The starting design is a nanobody that lies against several strands of CcmA, a cell shape determination protein from the bacterial division WOR-3. The target shown may be just one domain of that protein.

Target sequence: MNKDDKIDSVIGKSTTIHGDVKVNGSIKVDGKVEGNVTSKESALIGKESTVKGNISCRSAVVGGKVQGNINAQDVIEFQSGAEMYGDVVCKGLIVEKGVFFEGNCRMSQETKESNK

Starting nanobody: QVQLVESGGGLVQPGGSLRLSCAASGFTLSDAFSSWVRQAPGEGFEWVSSISRDGNTADGDSAKGRFTTSRDDAKNTLYLQMSNLQPEDTGVYYCATVIFSSGGLSGLSWGQGTQVTVSS

Here is the predicted structure of the unmutated complex.
Amino acid sequence: MNKDDKIDSVIGKSTTIHGDVKVNGSIKVDGKVEGNVTSKESALIGKESTVKGNISCRSAVVGGKVQGNINAQDVIEFQSGAEMYGDVVCKGLIVEKGVFFEGNCRMSQETKESNK
Amino acid sequence: QVQLVESGGGLVQPGGSLRLSCAASGFTLSDAFSSWVRQAPGEGFEWVSSISRDGNTADGDSAKGRFTTSRDDAKNTLYLQMSNLQPEDTGVYYCATVIFSSGGLSGLSWGQGTQVTVSS
Repeated sequence: MNKDDKIDSVIGKSTTIHGDVKVNGSIKVDGKVEGNVTSKESALIGKESTVKGNISCRSAVVGGKVQGNINAQDVIEFQSGAEMYGDVVCKGLIVEKGVFFEGNCRMSQETKESNK
Repeated sequence: QVQLVESGGGLVQPGGSLRLSCAASGFTLSDAFSSWVRQAPGEGFEWVSSISRDGNTADGDSAKGRFTTSRDDAKNTLYLQMSNLQPEDTGVYYCATVIFSSGGLSGLSWGQGTQVTVSS
């Protein structure tokens, strides 16, 4: 499956945001965000970007640095060079070699717990 | 030495079934968050399904209703039971494990993959 959803918003490399960002579609972060990022679709965190705050999304591709927690409905992919400081919640987790990850991962399984 | 070996792939007709296995050695699968991931030629990785350390499973959209992921702790082996296979399921299937300990990620392993080909 291609990971390239239609990108509704792009935060450019020279941009710093102090505050929360909410996007109904997918967002590409190539700059710096100090605040929470909420997307109803995909959050793509570029290799030179930093997010200091929590990320909520359907799926995430992380190439940069995240200091905070990521709550994804489906999959989180960490690409080589990514740095994660915090916990993640997701259904699927793909981690390339060369990822630094300080924190834990939990599977979001809230509907049919009775089978466990 | 940590090792994952996938097997069970092959050529199958549309609508057919296959059971993939992923035998782990050098670590205990119940300590790992494990995923089945597939890749068609020239494309990126697609998450297929996962099983948590506790045995909870989750399926990606492409797998929902057709594939079942399970783990046999006595054999230290991960399984993917695939049914109603279609040509778009063609690709190399990998098992990928991530082990967490205090302080974060402590282990990462991918198998070499097993080829699944679905064609008339």

Residues are numbered straight along each chain, without an antibody numbering scheme. The nanobody's framework residues Val37, Phe45 and Trp110 gather around the target's Ile94. Its CDR1 and CDR2 loops sit near the target's Lys91, Cys105 and Met107, while CDR3 covers the target's Leu93, Val95 and Phe101. All the structures and binding effects described here come from computer prediction, not from laboratory measurement.

The first design makes the edit S52G in CDR2, where serine rests against the target's Met107. The predicted effect is much weaker binding. Glycine only grazes Met107, the nanobody shifts, and CDR3 loses a contact with the target's Leu93 and a backbone hydrogen bond to its Phe101. Glycine may leave the loop too flexible.

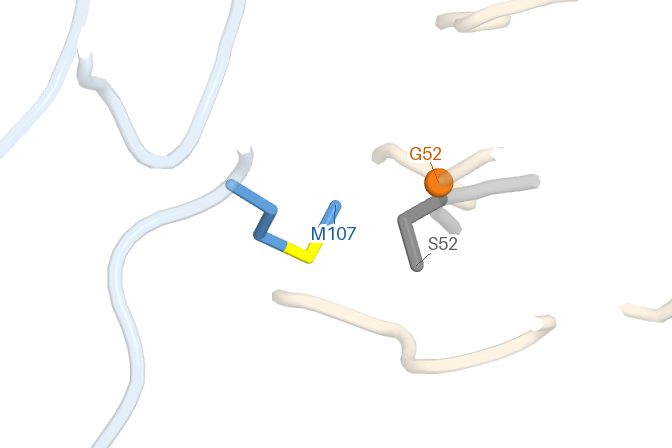
S52G beside the target's Met107, with the old side chain in gray, the new residue in orange and the target in blue. Only one of the repeated predictions is pictured each time, with dashes for its possible hydrogen bonds; the discussion ignores those that don't recur across predictions.

Next comes F33A in CDR1, whose phenylalanine touches the target's Gly92, Leu93, Cys105 and Met107. With this edit, binding is predicted to weaken sharply. No reliable pose emerges, probably because a methyl group covers so little of this nonpolar patch.

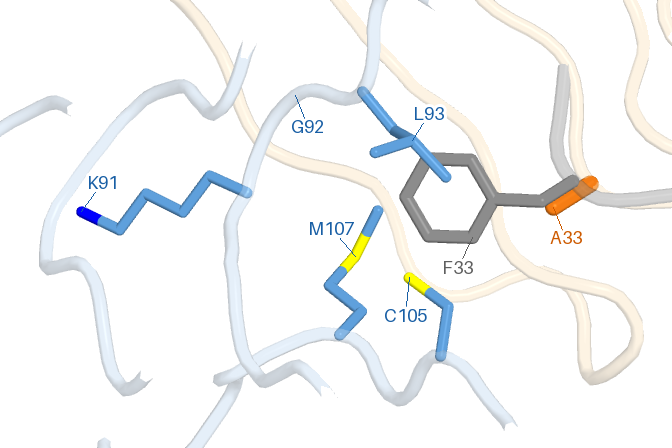
F33A overlaid on the earlier pose, near the target's Leu93, Cys105 and Met107.

S52T returns to the serine that leans on the target's Met107. Predicted affinity improves, and this becomes the working design. The contacts don't explain the gain: threonine hardly reaches Met107, and the binder's Ala58 loses touch with it. Perhaps the branched side chain steadies the loop.

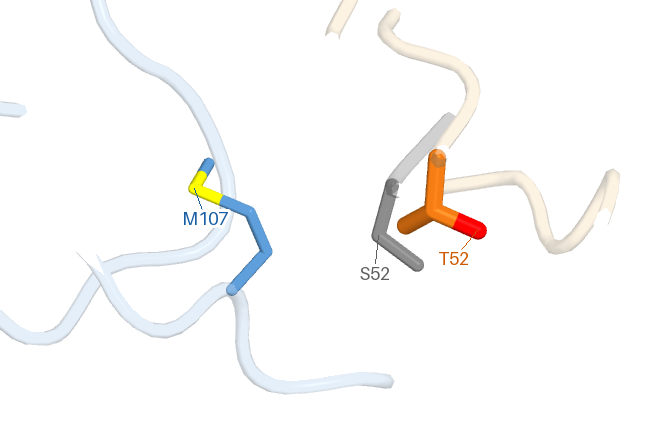
S52T beside the target's Met107.

In CDR3, F100Y adds a hydroxyl to a ring that lies against the target's Leu93, Phe101, Asn104 and Cys105. The expected result is far weaker binding. The pose shifts, leaving tyrosine on the target's Gly103 and Asn104, and a few contacts gained elsewhere don't compensate. The original site may have no room for a polar tip.

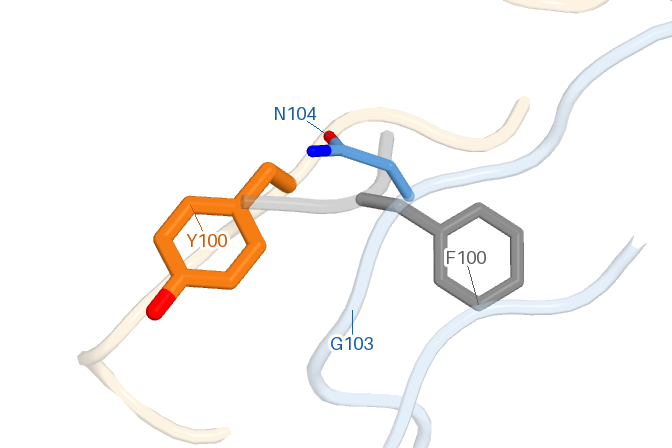
F100Y with the old binder overlaid on the new pose, near the target's Gly103 and Asn104.

V98W enlarges a CDR3 valine that, in the working design, touches only the target's Val95. With tryptophan there, binding is predicted to strengthen, and the edit is carried forward. The new residue spans the target's Leu93, Ile94 and Val95 and hydrogen bonds to the Val95 backbone. The binder's Ser35 also gains a bond to the Leu93 backbone, though its Ser50 loses one to the target's Lys91. Tryptophan plausibly suits this strand because it offers both a broad nonpolar face and a hydrogen bond donor.

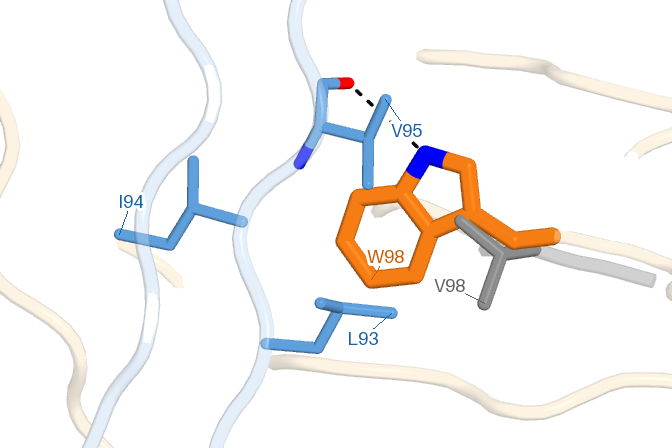
V98W beside the target's Leu93, Ile94 and Val95.

F33E puts a negative charge in place of the ring now resting on the target's Leu93, Cys105 and Met107. Predicted affinity falls steeply. Glutamate keeps only Met107, which the binder's Thr52 and Ala58 both let go of. A carboxylate is probably costly to bury against these nonpolar side chains.

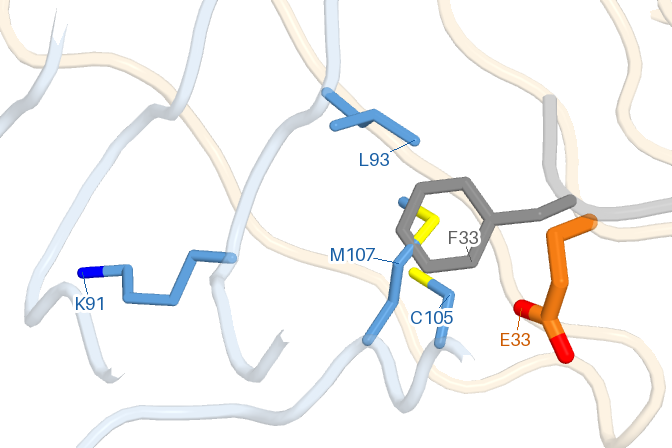
F33E near the target's Leu93, Cys105 and Met107.

F33S swaps the same ring, with the same contacts, for a small, uncharged polar residue. The computed effect is that binding gets much weaker. There is no dependable pose, which suggests that avoiding charge is not enough and the patch needs nonpolar bulk.

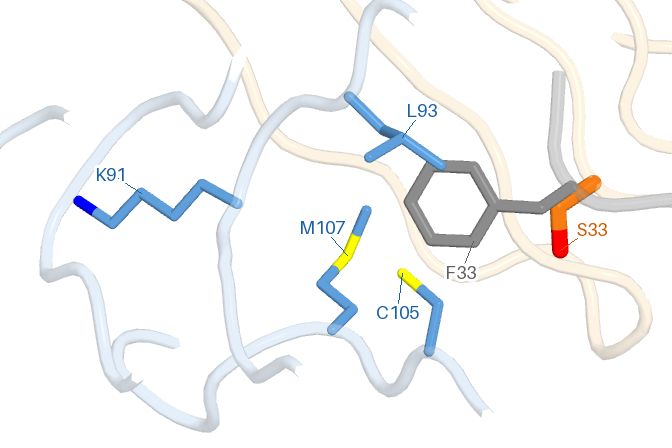
F33S overlaid on the earlier pose, near the target's Leu93, Cys105 and Met107.

The next design combines F33W, S35A and F100Y. The two phenylalanines share the target's Leu93 and Cys105, and Ser35 bonds to the Leu93 backbone. If all three edits go in, binding is expected to weaken greatly. The model cannot place the nanobody with confidence. F100Y fared badly alone, but the edits can't be separated here, so this says little about tryptophan at 33.

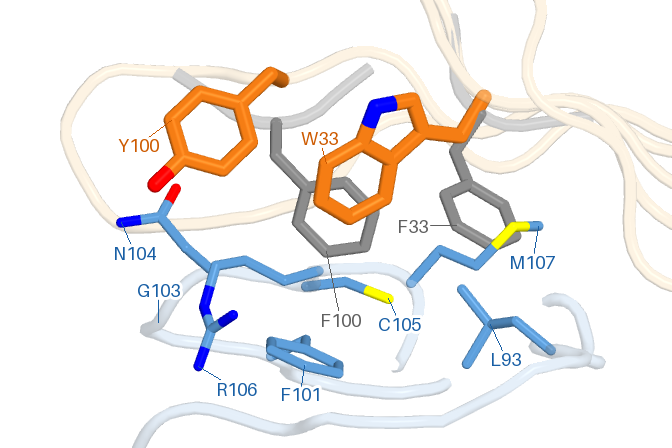
F33W and F100Y overlaid on the earlier pose, near the target's Leu93, Phe101, Cys105 and Met107.

F33D brings a short acid to the ring's place on the target's Leu93, Cys105 and Met107. Modelled affinity is far lower. Aspartate holds only Met107, and the binder's Trp98 loses its bond to the target's Val95. New hydrogen bonds form to the backbone of the target's Lys91 and Gly103, but apparently they cannot replace the lost nonpolar cover.

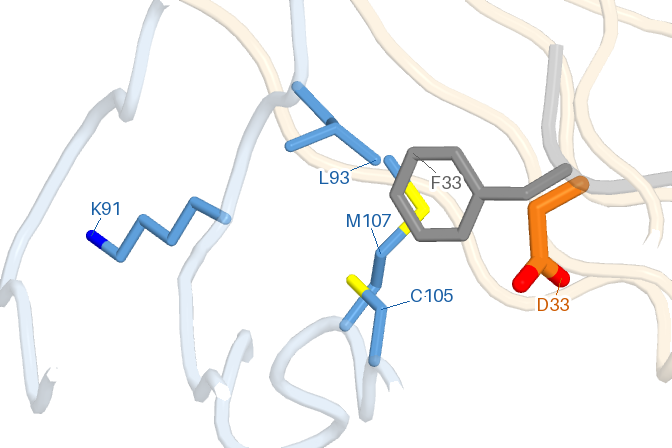
F33D near the target's Leu93, Cys105 and Met107.

L108F alters a CDR3 leucine that touches the target's Val95 and Lys97. The predicted effect is a large loss of binding. Phenylalanine keeps only Val95, and the hydrogen bond from the binder's Trp98 disappears. The rigid ring may crowd the tryptophan, which uses the same target residue.

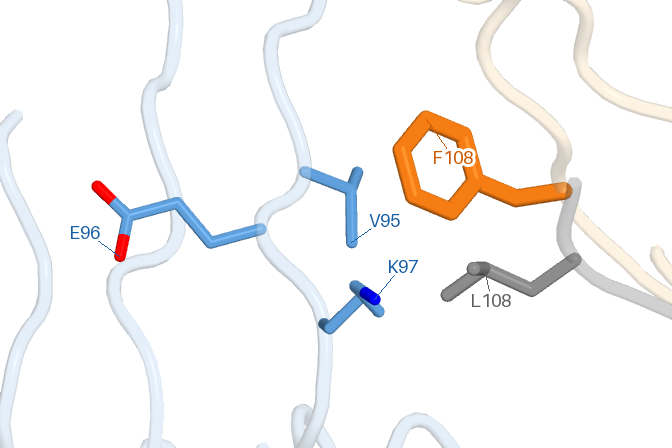
L108F beside the target's Val95, Glu96 and Lys97.

W98I replaces the tryptophan that covers the target's Leu93 through Val95 and bonds to the backbone there. With isoleucine, binding is expected to become much weaker. It still touches Leu93 and Val95, but the Ile94 contact and the hydrogen bond are gone, so being hydrophobic seems insufficient here.

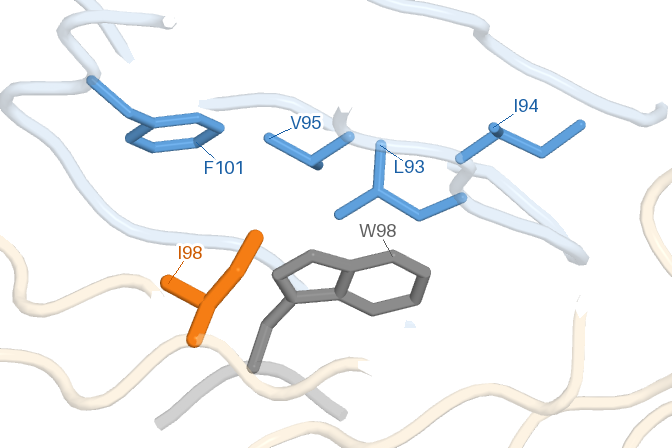
W98I near the target's Leu93, Ile94, Val95 and Phe101.

S50M lengthens a CDR2 serine that just brushes the target's Lys91, Gly92, Leu93 and Met107. Predicted affinity drops a long way. No convincing pose is found, perhaps because the gap is too narrow for methionine.

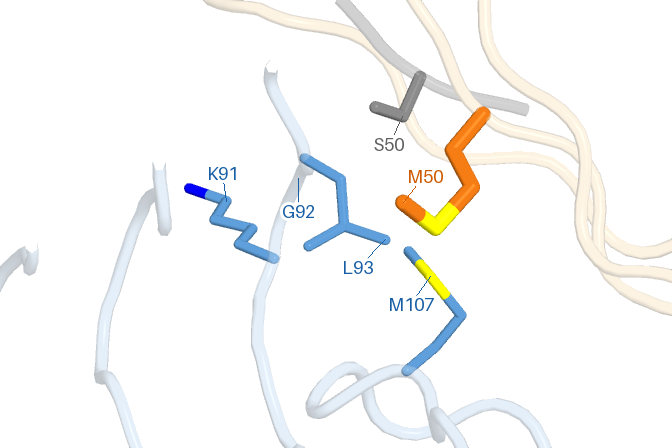
S50M overlaid near the target's Lys91, Gly92, Leu93 and Met107.

G103L adds a side chain to a CDR3 glycine that skims the target's Phe101, Glu102 and Gly103. The predicted effect is weaker binding. Leucine merely grazes Glu102, and the binder's Trp110 slips off the target's Glu96, although its Ser50 regains a bond to Lys91. The leucine finds little to bury against and may restrict the loop's shape.

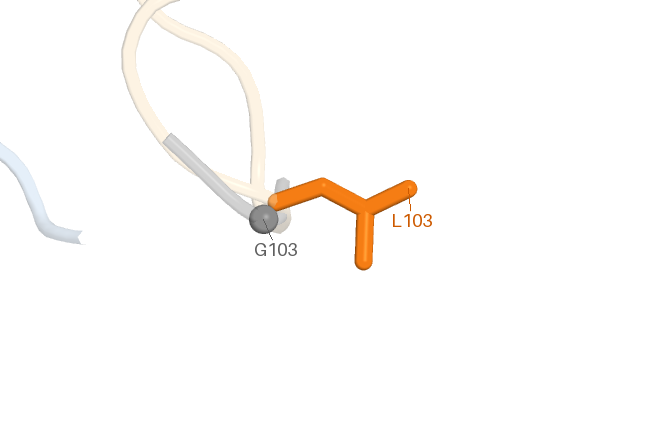
G103L, with no target residue close enough to be drawn.

W98L tries leucine in place of the tryptophan lying along the target's Leu93, Ile94 and Val95. Once it is introduced, binding is predicted to weaken markedly. Like isoleucine, it misses Ile94 and the hydrogen bond. The binder's Phe33 and Ser35 also lose their hold on Leu93, hinting that tryptophan helps seat its neighbors.

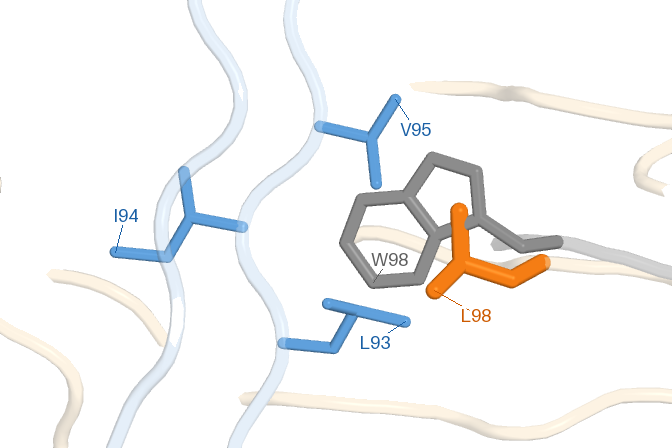
W98L beside the target's Leu93, Ile94 and Val95.

Another design joins S50G, N56I and L108N. Beforehand, Ser50 lightly touches the target's Lys91 to Leu93 and Met107, Asn56 skims Met107, and Leu108 rests on Val95 and Lys97. Computed affinity rises, and all three edits enter the working design.

Gly50 makes no steady contact, Ile56 lies against the target's Gln109 and Glu110, and Asn108 hydrogen bonds to the backbone of its Glu96. The binder's Thr52 also reaches Gln109 and Glu110, and its Arg53 forms a salt bridge with Glu110. Some older contacts go, including the binder's Phe33 on the target's Leu93. A wider grip on the target's loops could explain the gain, but no single edit can take the credit.

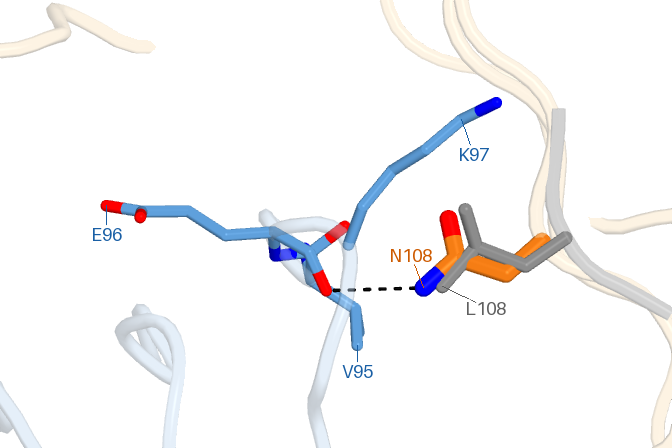
L108N beside the target's Val95, Glu96 and Lys97.

F33I changes the ring that now touches just the target's Cys105 and Met107. The expected effect is that binding gets neither stronger nor weaker, and the working design keeps phenylalanine. Isoleucine preserves both contacts, and the binder's Arg53 gains a bond to the Cys105 backbone. At least in this version of the interface, a sizeable nonpolar side chain seems to serve without being aromatic.

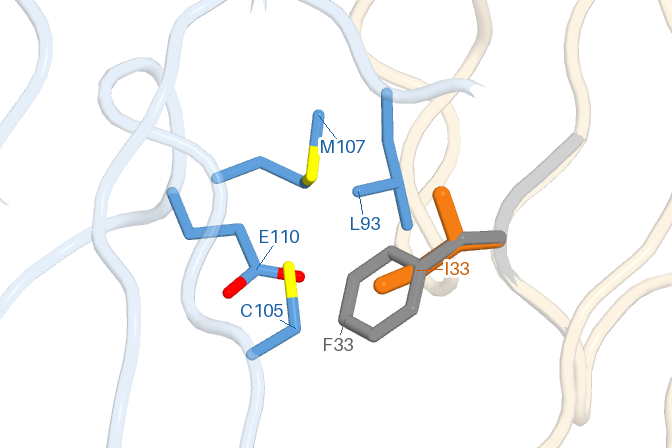
F33I near the target's Leu93, Cys105, Met107 and Glu110.

N108P replaces the asparagine that bonds to the backbone of the target's Glu96. With proline in place, binding is predicted to be far weaker. The pose becomes uncertain. Proline cannot donate a hydrogen bond, and its ring may also distort the end of CDR3.

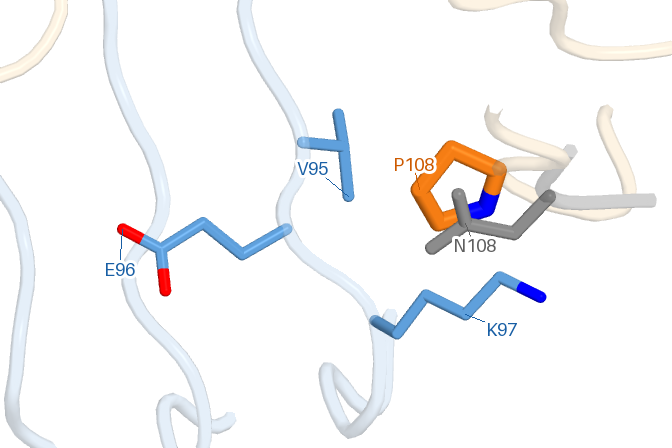
N108P overlaid on the earlier pose, near the target's Val95, Glu96 and Lys97.

I56Y swaps the isoleucine on the target's Gln109 and Glu110 for tyrosine. Predicted affinity holds about level, so the working design stays as it is. Tyrosine instead touches and hydrogen bonds to the target's Glu113, seemingly an even trade.

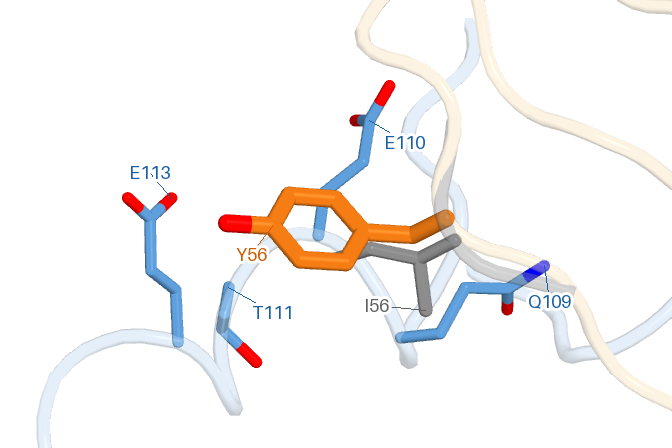
I56Y near the target's Gln109, Glu110 and Glu113.

The best design overall carries S50G, S52T, N56I, V98W and L108N. It is predicted to bind far better than the starting nanobody, with a confidently modelled interface.

Final nanobody: QVQLVESGGGLVQPGGSLRLSCAASGFTLSDAFSSWVRQAPGEGFEWVSGITRDGITADGDSAKGRFTTSRDDAKNTLYLQMSNLQPEDTGVYYCATWIFSSGGLSGNSWGQGTQVTVSS

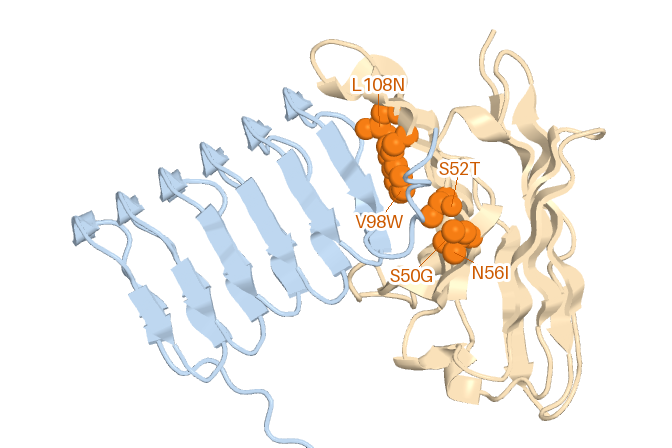
The final complex, with the target in pale blue, the binder in pale orange and the side chains that differ from the start as orange spheres.

For this target, the predictions favor nonpolar cover over its Leu93 to Val95 strand and nearby Phe101, Cys105 and Met107, secured by hydrogen bonds to its backbone. On the binder, that means tryptophan rather than an aliphatic residue at 98, phenylalanine rather than tyrosine at 100, and phenylalanine or isoleucine at 33. The untested framework residues Val37, Trp47 and Trp110 also surround the target's Ile94.

Around that core, the predictions favor threonine at binder position 52 and glycine at 103. A small residue at 50, isoleucine at 56 and asparagine at 108 do well as a set, with Arg53 pairing with the target's Glu110, and tyrosine serves about equally at 56. They argue against small or acidic residues at 33, methionine at 50, glycine at 52, leucine at 103, and phenylalanine or proline at 108.